# Mutating a minibinder against a Caudoviricetes serine/threonine protein kinase

The target is a serine/threonine protein kinase from Caudoviricetes, or possibly one domain of it.

Target sequence: MTNAARWFSNALGPSFESGLQRELLEFICGDRLGAGMSREVFRFALDDRFVVKFEPLEHHFQNIEEFTVWQNVEHTRFAKWFAPCKAISGCGRIMLQQYAEPLAAIALPAEVPAFFTDLKPGNWGRIGKQPVACDYGRTLLISRGLSNKMRKADWT

Starting minibinder: SDEEERKAGEDTVNFVEQGLAELGLPASDPRFKEAVARLKAIARRYDPAYANLTPEQVLEFAKDPDKEEEWLASQ

Structure prediction before any mutation:
Amino acid sequence: MTNAARWFSNALGPSFESGLQRELLEFICGDRLGAGMSREVFRFALDDRFVVKFEPLEHHFQNIEEFTVWQNVEHTRFAKWFAPCKAISGCGRIMLQQYAEPLAAIALPAEVPAFFTDLKPGNWGRIGKQPVACDYGRTLLISRGLSNKMRKADWT
Amino acid sequence: SDEEERKAGEDTVNFVEQGLAELGLPASDPRFKEAVARLKAIARRYDPAYANLTPEQVLEFAKDPDKEEEWLASQ
Repeated sequence: MTNAARWFSNALGPSFESGLQRELLEFICGDRLGAGMSREVFRFALDDRFVVKFEPLEHHFQNIEEFTVWQNVEHTRFAKWFAPCKAISGCGRIMLQQYAEPLAAIALPAEVPAFFTDLKPGNWGRIGKQPVACDYGRTLLISRGLSNKMRKADWT
Repeated sequence: SDEEERKAGEDTVNFVEQGLAELGLPASDPRFKEAVARLKAIARRYDPAYANLTPEQVLEFAKDPDKEEEWLASQ
């Protein structure tokens, strides 16, 4: 039994998950990789280069916000700074994103685009050699739009 | 189960199909065809239209959309 199947059996409960949705999530989710304030993160069972981000409670909208940021940067030169989002469910509670490997503190970039305004190491990883934001659904981080300006990173 | 449960299941299947397409994986890859068919079969077990079918029959229809469409039209 995978860590995901154990988690869904215990955590979603009847008030939150139907039997159908639980079975489908158990099918597509592999090992549980972690959790944020509103989201659980699992390895995608069908292709382990990706993660499934599940947002169990309504009204948090982190997946929708994150997917929207990706859509705004996807076709710009800044796309390389973001873990790509690949799919989002109609209600927004299930999202597929490229897995970003953990990034050691010494490997954090010394400079980043200036539009990144809240630099927390836990929100960053790497894809290959490229550092990327992998938890970027907070709109305040990019509220002023994109610019070519770089800044010295003040990691907190 | 109610219509909300059925819709949530269809939403999840569509999510997986969109994700696989975005990954650029070949449509002929048997891993993805089989995985999508199994996912659809799970969702169909909760659909009243399929209530009288065995799990094997449901999976067969999930693998053969033309055959499934003919069967649905005959109901």

All structures and binding changes described here are computational predictions, not experimental observations.

## Trial 1: p.Glu22Arg

Predicted binding is essentially unchanged by p.Glu22Arg. In the binder's first helix, Glu22 packs against target Lys86, which the arginine only grazes. Reversing a charge beside a lysine might be expected to hurt, so the glutamate's charge probably contributes little. The starting design remains the baseline.

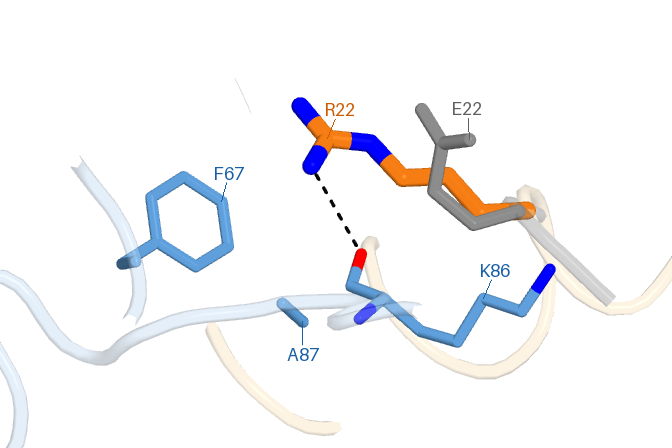
The p.Glu22Arg site with target Phe67, Lys86 and Ala87, showing the old side chain in gray, the new one in orange and target residues in blue. Dashes in these pictures mark polar contacts in a single prediction; the text goes by what most predictions agree on, which may be fewer bonds.

## Trial 2: p.Leu39Asn

The mutation p.Leu39Asn gives a predicted loss. Leu39, in the binder's second helix, rests on Leu24 and Phe27 of a target helix. The variant cannot be placed reliably, so its contacts are unknown, but a polar amide is plausibly a poor partner for these hydrophobic side chains.

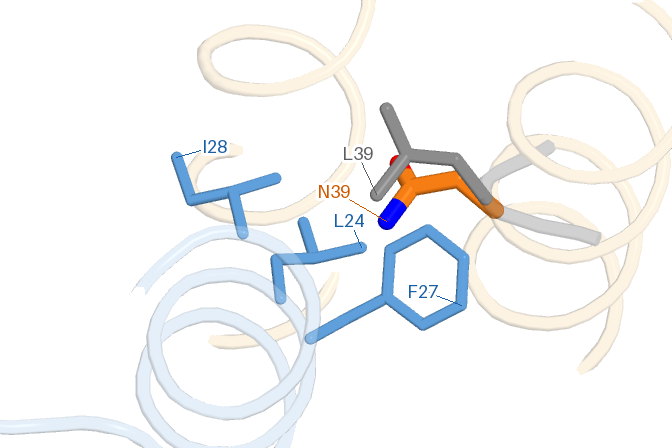
The p.Leu39Asn variant laid onto the earlier design's pose, with target Leu24, Phe27 and Ile28.

## Trial 3: p.Phe15Tyr

With p.Phe15Tyr, predicted binding is reduced. Phe15 reaches from the binder's first helix into a largely hydrophobic site formed by target Ile28, Ala87, Ile88, Ser89, Ile94, Met95 and Leu96. No dependable binding mode emerges for the tyrosine variant. Its added hydroxyl needs both room and a hydrogen-bond partner, and the site may offer neither.

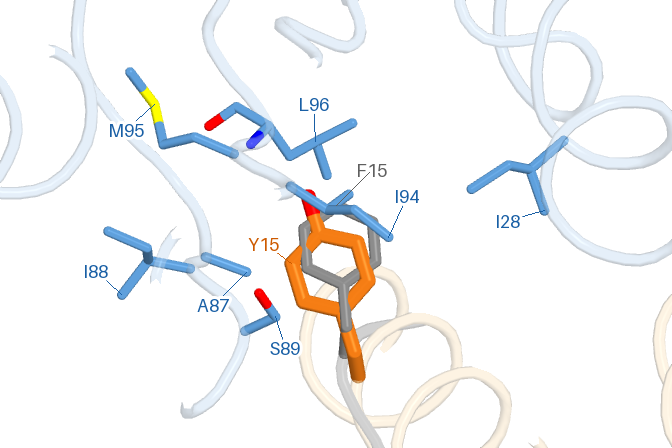
Close-up of p.Phe15Tyr among target Ile28, Ala87, Ile88, Ser89, Ile94, Met95 and Leu96.

## Trial 4: p.Ile42Asn

The p.Ile42Asn variant underperforms badly in silico. Ile42, in the binder's second helix, packs against target Glu23, Leu24 and Phe27, whereas the variant's placement is uncertain. Asparagine is similar in size but polar, which suggests that hydrophobic cover for this face of the target helix is what matters.

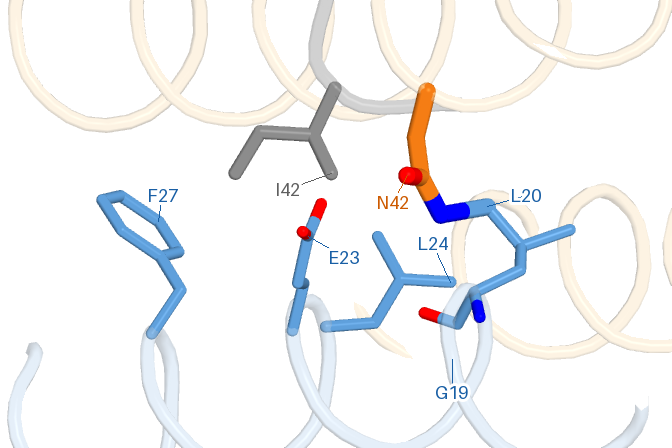
The p.Ile42Asn site with target Gly19, Leu20, Glu23, Leu24 and Phe27.

## Trial 5: p.Phe15Arg

A large predicted loss follows p.Phe15Arg. The binder gives up the ring that sits among target Ile28, Ile94, Leu96 and their neighbors, and no trustworthy arrangement replaces it. Burying a charge there would be costly. Taken with the tyrosine result, this points to a site that tolerates polarity poorly.

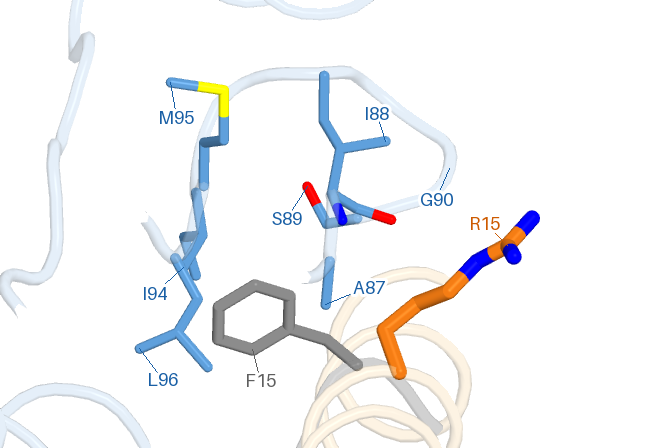
Close-up of p.Phe15Arg with target Ala87, Ile88, Ser89, Gly90, Ile94, Met95 and Leu96.

## Trial 6: p.Arg45Met

The mutation p.Arg45Met is computed to be about neutral. Arg45, in the binder's second helix, forms a salt bridge with target Glu23, while methionine makes no lasting contact. Elsewhere, binder Leu23 gains packing on target Leu96, and binder Ala43 on target Leu20. Either the salt bridge is worth little or these contacts offset its loss. The baseline keeps arginine.

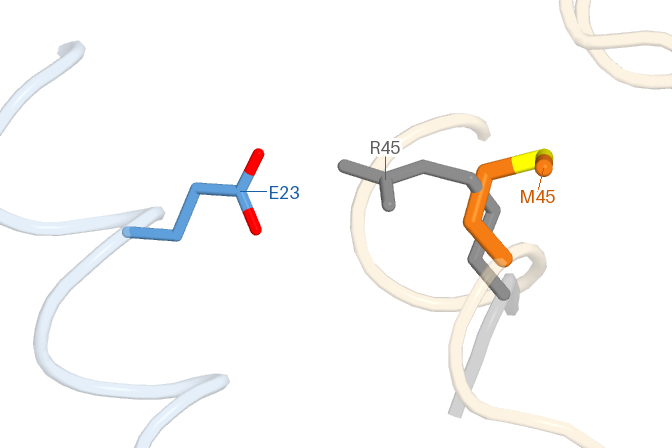
The p.Arg45Met site beside target Glu23.

## Trial 7: p.Glu22Lys

Predicted binding stays about level with p.Glu22Lys, which is not kept. The binder's new lysine packs against target Lys86, as the glutamate does. With glutamate, arginine and lysine all performing alike, the sign of the charge appears to matter little here.

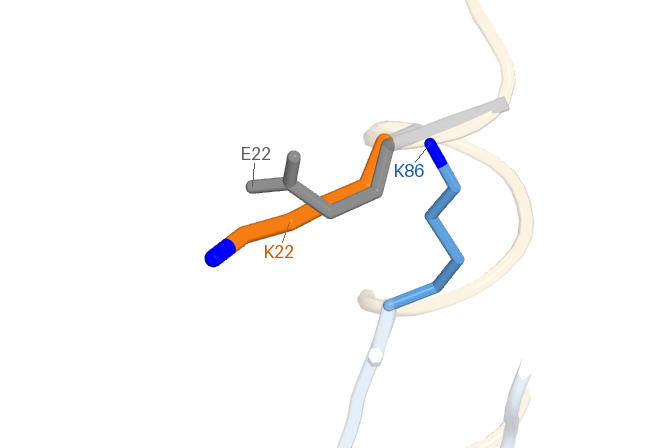
Close-up of p.Glu22Lys with target Lys86.

## Trial 8: p.Leu20Met

There is no clear predicted gain or loss from p.Leu20Met. Leucine and methionine alike only brush target Phe44 from the binder's first helix, although binder Val16 loses its packing on target Ile28. Exchanging similar hydrophobic residues at a marginal contact seems harmless, and the baseline stands.

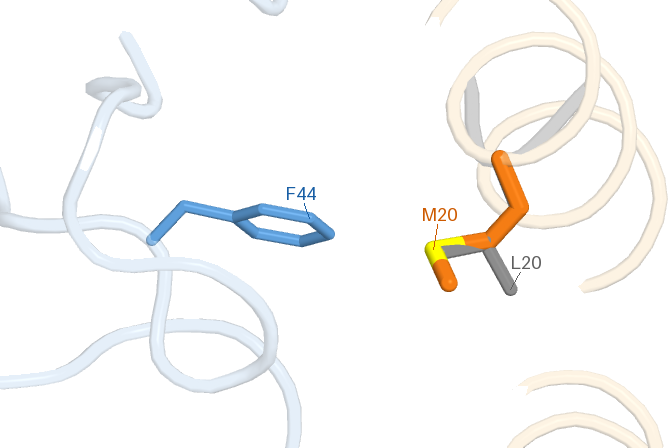
The p.Leu20Met site near target Phe44.

## Trial 9: p.Tyr46Glu

The mutation p.Tyr46Glu is computed to be unfavorable. Tyr46, in the binder's second helix, lies against target Gly19, Leu20 and Glu23 and hydrogen-bonds to that glutamate. The variant has no well-defined position on the target. A likely explanation is that it removes a fitted ring while bringing a negative charge close to target Glu23.

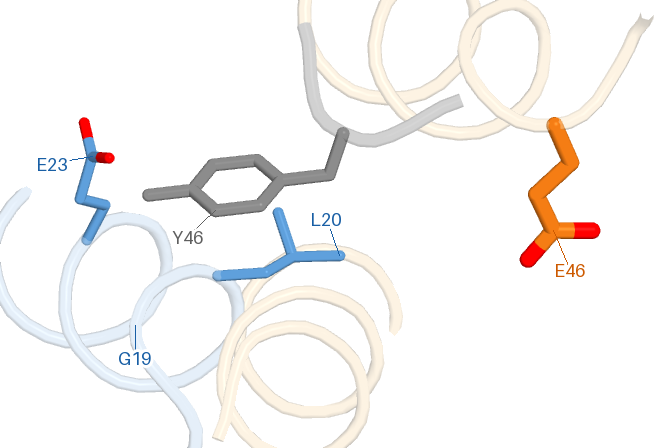
The p.Tyr46Glu variant laid onto the earlier design's pose, with target Gly19, Leu20 and Glu23.

## Trial 10: p.Glu22Ala

Predicted binding is greatly improved by p.Glu22Ala. Where binder Glu22 packs on target Lys86, alanine only lightly touches target Phe50, Lys86 and Leu96. The wider interface also shifts. Binder Thr12 gains packing and a hydrogen bond with target Gln21, and binder Val16 gains target Leu24. Binder Glu5 loses its packing and backbone hydrogen bond with target Leu20, and binder Leu39 eases off target Leu24.

Since the long, charged residues were interchangeable here, I infer that a small nonpolar one lets the first helix settle better. This variant becomes the baseline.

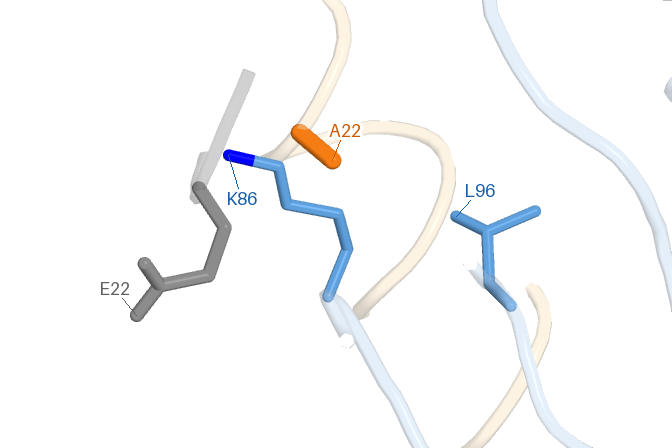
Close-up of p.Glu22Ala with target Lys86 and Leu96.

## Trial 11: p.Gln57Met

The p.Gln57Met variant strongly outperforms the baseline in silico. Position 57 lies in the binder's fourth helix, and neither residue makes persistent contact with the target. The contact gained is elsewhere, as binder Ala22 now packs on target Phe50. An indirect effect on the binder's fold is possible, but the contacts do not explain so large a gain. The baseline now carries both Ala22 and Met57.

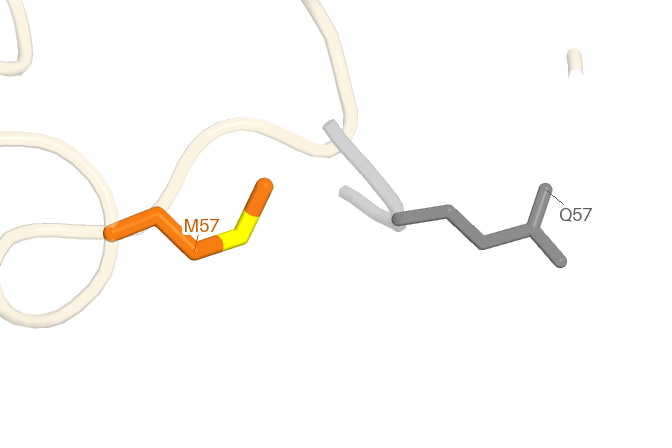
The p.Gln57Met site, with the old binder laid onto the new pose and no target residue close enough to be drawn.

## Trial 12: p.Ala43Gly

Predicted binding is reduced with p.Ala43Gly. Both residues make only glancing contact with target Leu20, so the interface offers no clear explanation. Glycine is a poor helix former and may loosen the binder's second helix, which presents Ile42 and Tyr46.

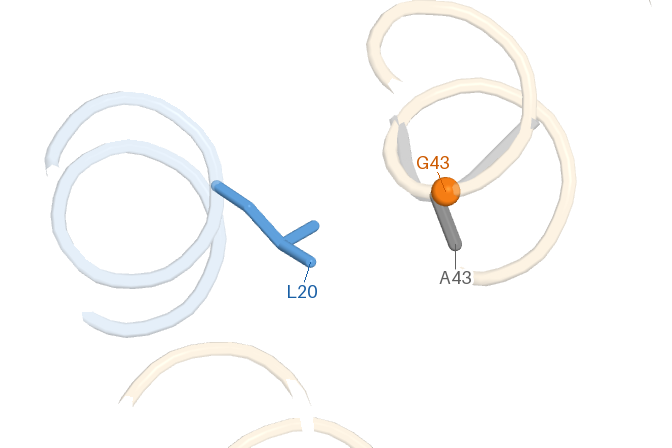
Close-up of p.Ala43Gly near target Leu20.

## Trial 13: p.Gly9Trp

The mutation p.Gly9Trp is computed to be strongly unfavorable. Gly9, in the binder's first helix, just skims target Ser18, Leu20, Gln21 and Leu24. With tryptophan, the binder cannot be positioned with any certainty. The glycine probably marks a point of close approach, with no room for an indole ring.

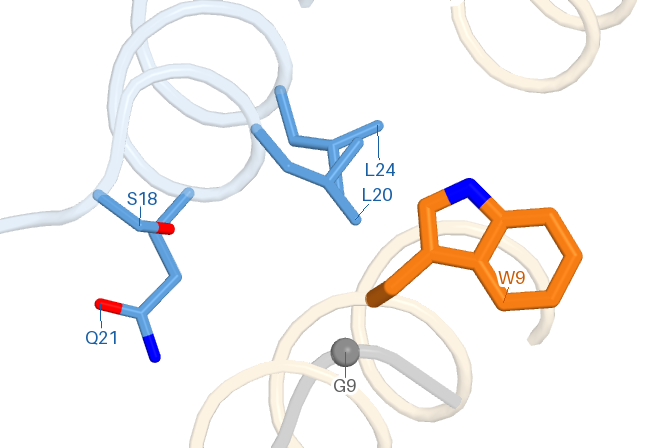
The p.Gly9Trp site with target Ser18, Leu20, Gln21 and Leu24.

## Trial 14: p.Tyr46Trp

For p.Tyr46Trp, the predicted loss is large. Tryptophan keeps the tyrosine's packing on target Gly19 and Leu20 and its hydrogen bond to target Glu23, but no longer packs against that glutamate. Binder Thr12, Val13 and Val16 lose their packing on target Gln21, Leu20 and Leu24, respectively.

In exchange, binder Asp11 hydrogen-bonds to the backbone of target Cys91, and binder Ala22 and Leu23 pack on target Lys86 and Phe50. The larger ring may shift the binder off the target helix. Given the glutamate result too, tyrosine's particular fit seems important.

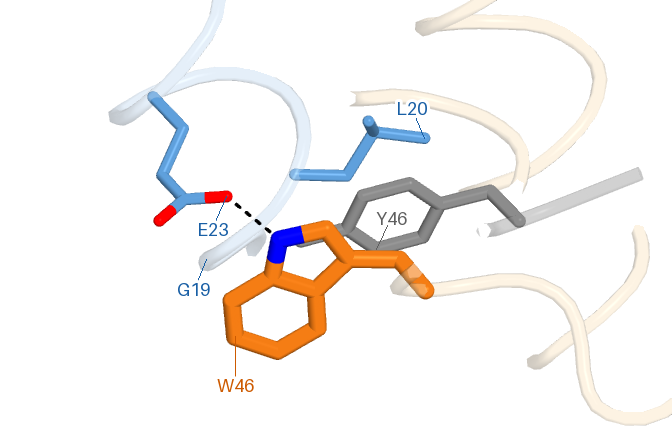
Close-up of p.Tyr46Trp with target Gly19, Leu20 and Glu23.

## Trial 15: p.Arg38Lys

Predicted binding barely moves with p.Arg38Lys. From the binder's second helix, lysine packs on target Phe27 just as arginine does, and binder Leu20 picks up target Leu46. Either long, positively charged side chain seems able to cover the aromatic ring. Arginine stays in the baseline.

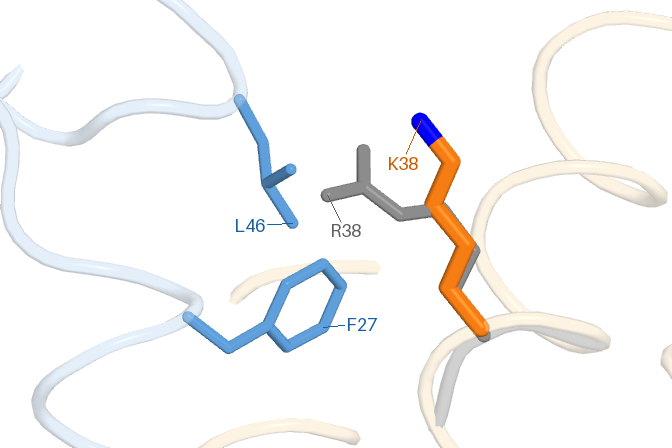
The p.Arg38Lys site with target Phe27 and Leu46.

## Trial 16: p.Gly9Ala

In silico, p.Gly9Ala performs on a par with the baseline and is not carried forward. Alanine turns glycine's faint contacts into packing on target Glu17 and Leu20. Binder Val16 gains target Phe27, while binder Glu5 trades packing on target Ser18 for a hydrogen bond to target Ser15 and nears the like charge of target Glu17.

Binder Val13 loses target Leu20, and binder Leu23 loses its backbone hydrogen bond to target Arg49. A methyl group apparently fits, with the gains and losses roughly canceling.

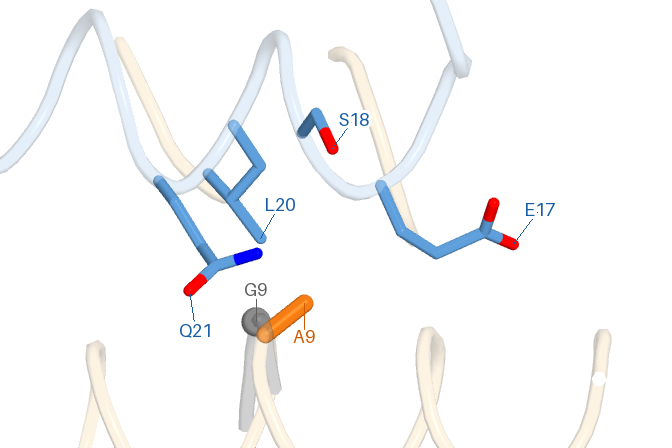
Close-up of p.Gly9Ala with target Glu17, Ser18, Leu20 and Gln21.

## Trial 17: p.Leu39Phe

The mutation p.Leu39Phe leaves predicted binding about the same. In this baseline, binder Leu39 makes only slight contact with target Leu24 and Phe27, and phenylalanine packs against both. Binder Leu20 gains target Leu46, while binder Asp11 loses target Gly90. Alongside the earlier asparagine result, this suggests that hydrophobic character matters more here than extra bulk. Leucine is retained.

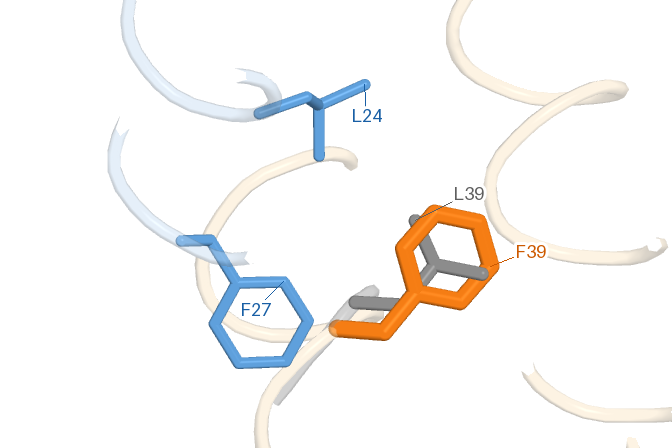
The p.Leu39Phe site with target Leu24 and Phe27.

## Trial 18: p.Gly9Tyr

Predicted binding is sharply reduced by p.Gly9Tyr. In place of glycine's light contacts, tyrosine packs on target Leu24, but binder Val13 loses target Leu20 and Leu24, and binder Ala22 loses target Phe50. The ring likely props the first helix away from the surface, consistent with alanine being tolerated and tryptophan not.

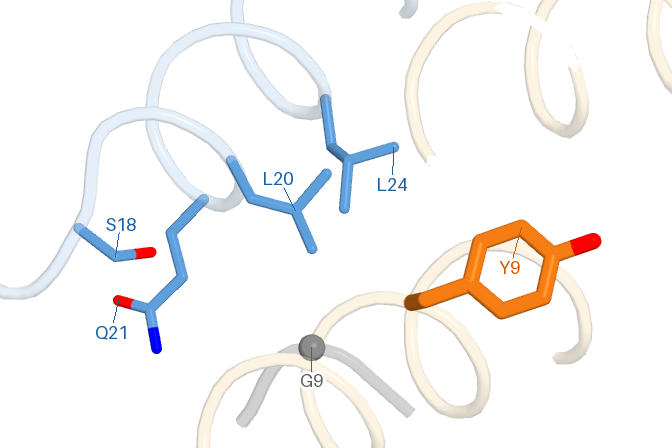
Close-up of p.Gly9Tyr with target Ser18, Leu20, Gln21 and Leu24.

## The resulting design

The best design carries p.Glu22Ala and p.Gln57Met. It far outperforms the starting design in silico, and its interface is predicted with confidence.

Final sequence: SDEEERKAGEDTVNFVEQGLAALGLPASDPRFKEAVARLKAIARRYDPAYANLTPEMVLEFAKDPDKEEEWLASQ

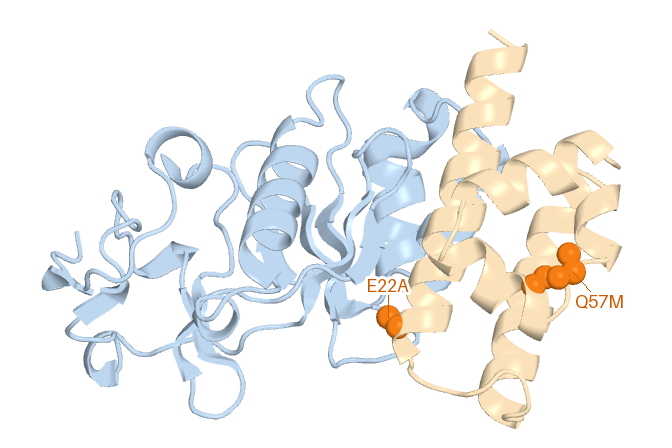
The whole final complex, with the target in pale blue, the binder in pale orange and the side chains changed by p.Glu22Ala and p.Gln57Met as orange spheres.

## What the predictions favor against this target

The predictions favor a binder that covers the target helix from Gly19 to Ile28 and fills the adjoining hydrophobic site around target Ile88, Ile94 and Leu96. On the binder's first helix, that means phenylalanine at position 15, with neither an added hydroxyl nor a charge. Binder Thr12, Val13 and Val16 pack on the target helix, and binder Gln18 hydrogen-bonds to the backbone of target Ile88, though none of these was mutated.

On the binder's second helix, the preference is for hydrophobic side chains facing target Leu24 and Phe27: isoleucine at 42, and leucine or phenylalanine at 39. Asparagine is disfavored at both. Position 46 does best with tyrosine against target Gly19, Leu20 and Glu23, rather than glutamate or tryptophan. Binder position 38 accepts arginine or lysine, and the salt bridge from binder Arg45 appears dispensable.

Small residues matter too. Binder position 9 favors glycine or alanine over bulky aromatics, and position 22 favors alanine over long, charged side chains. Glycine is best avoided at 43. Methionine at 57 is also favored, for reasons the interface contacts do not reveal.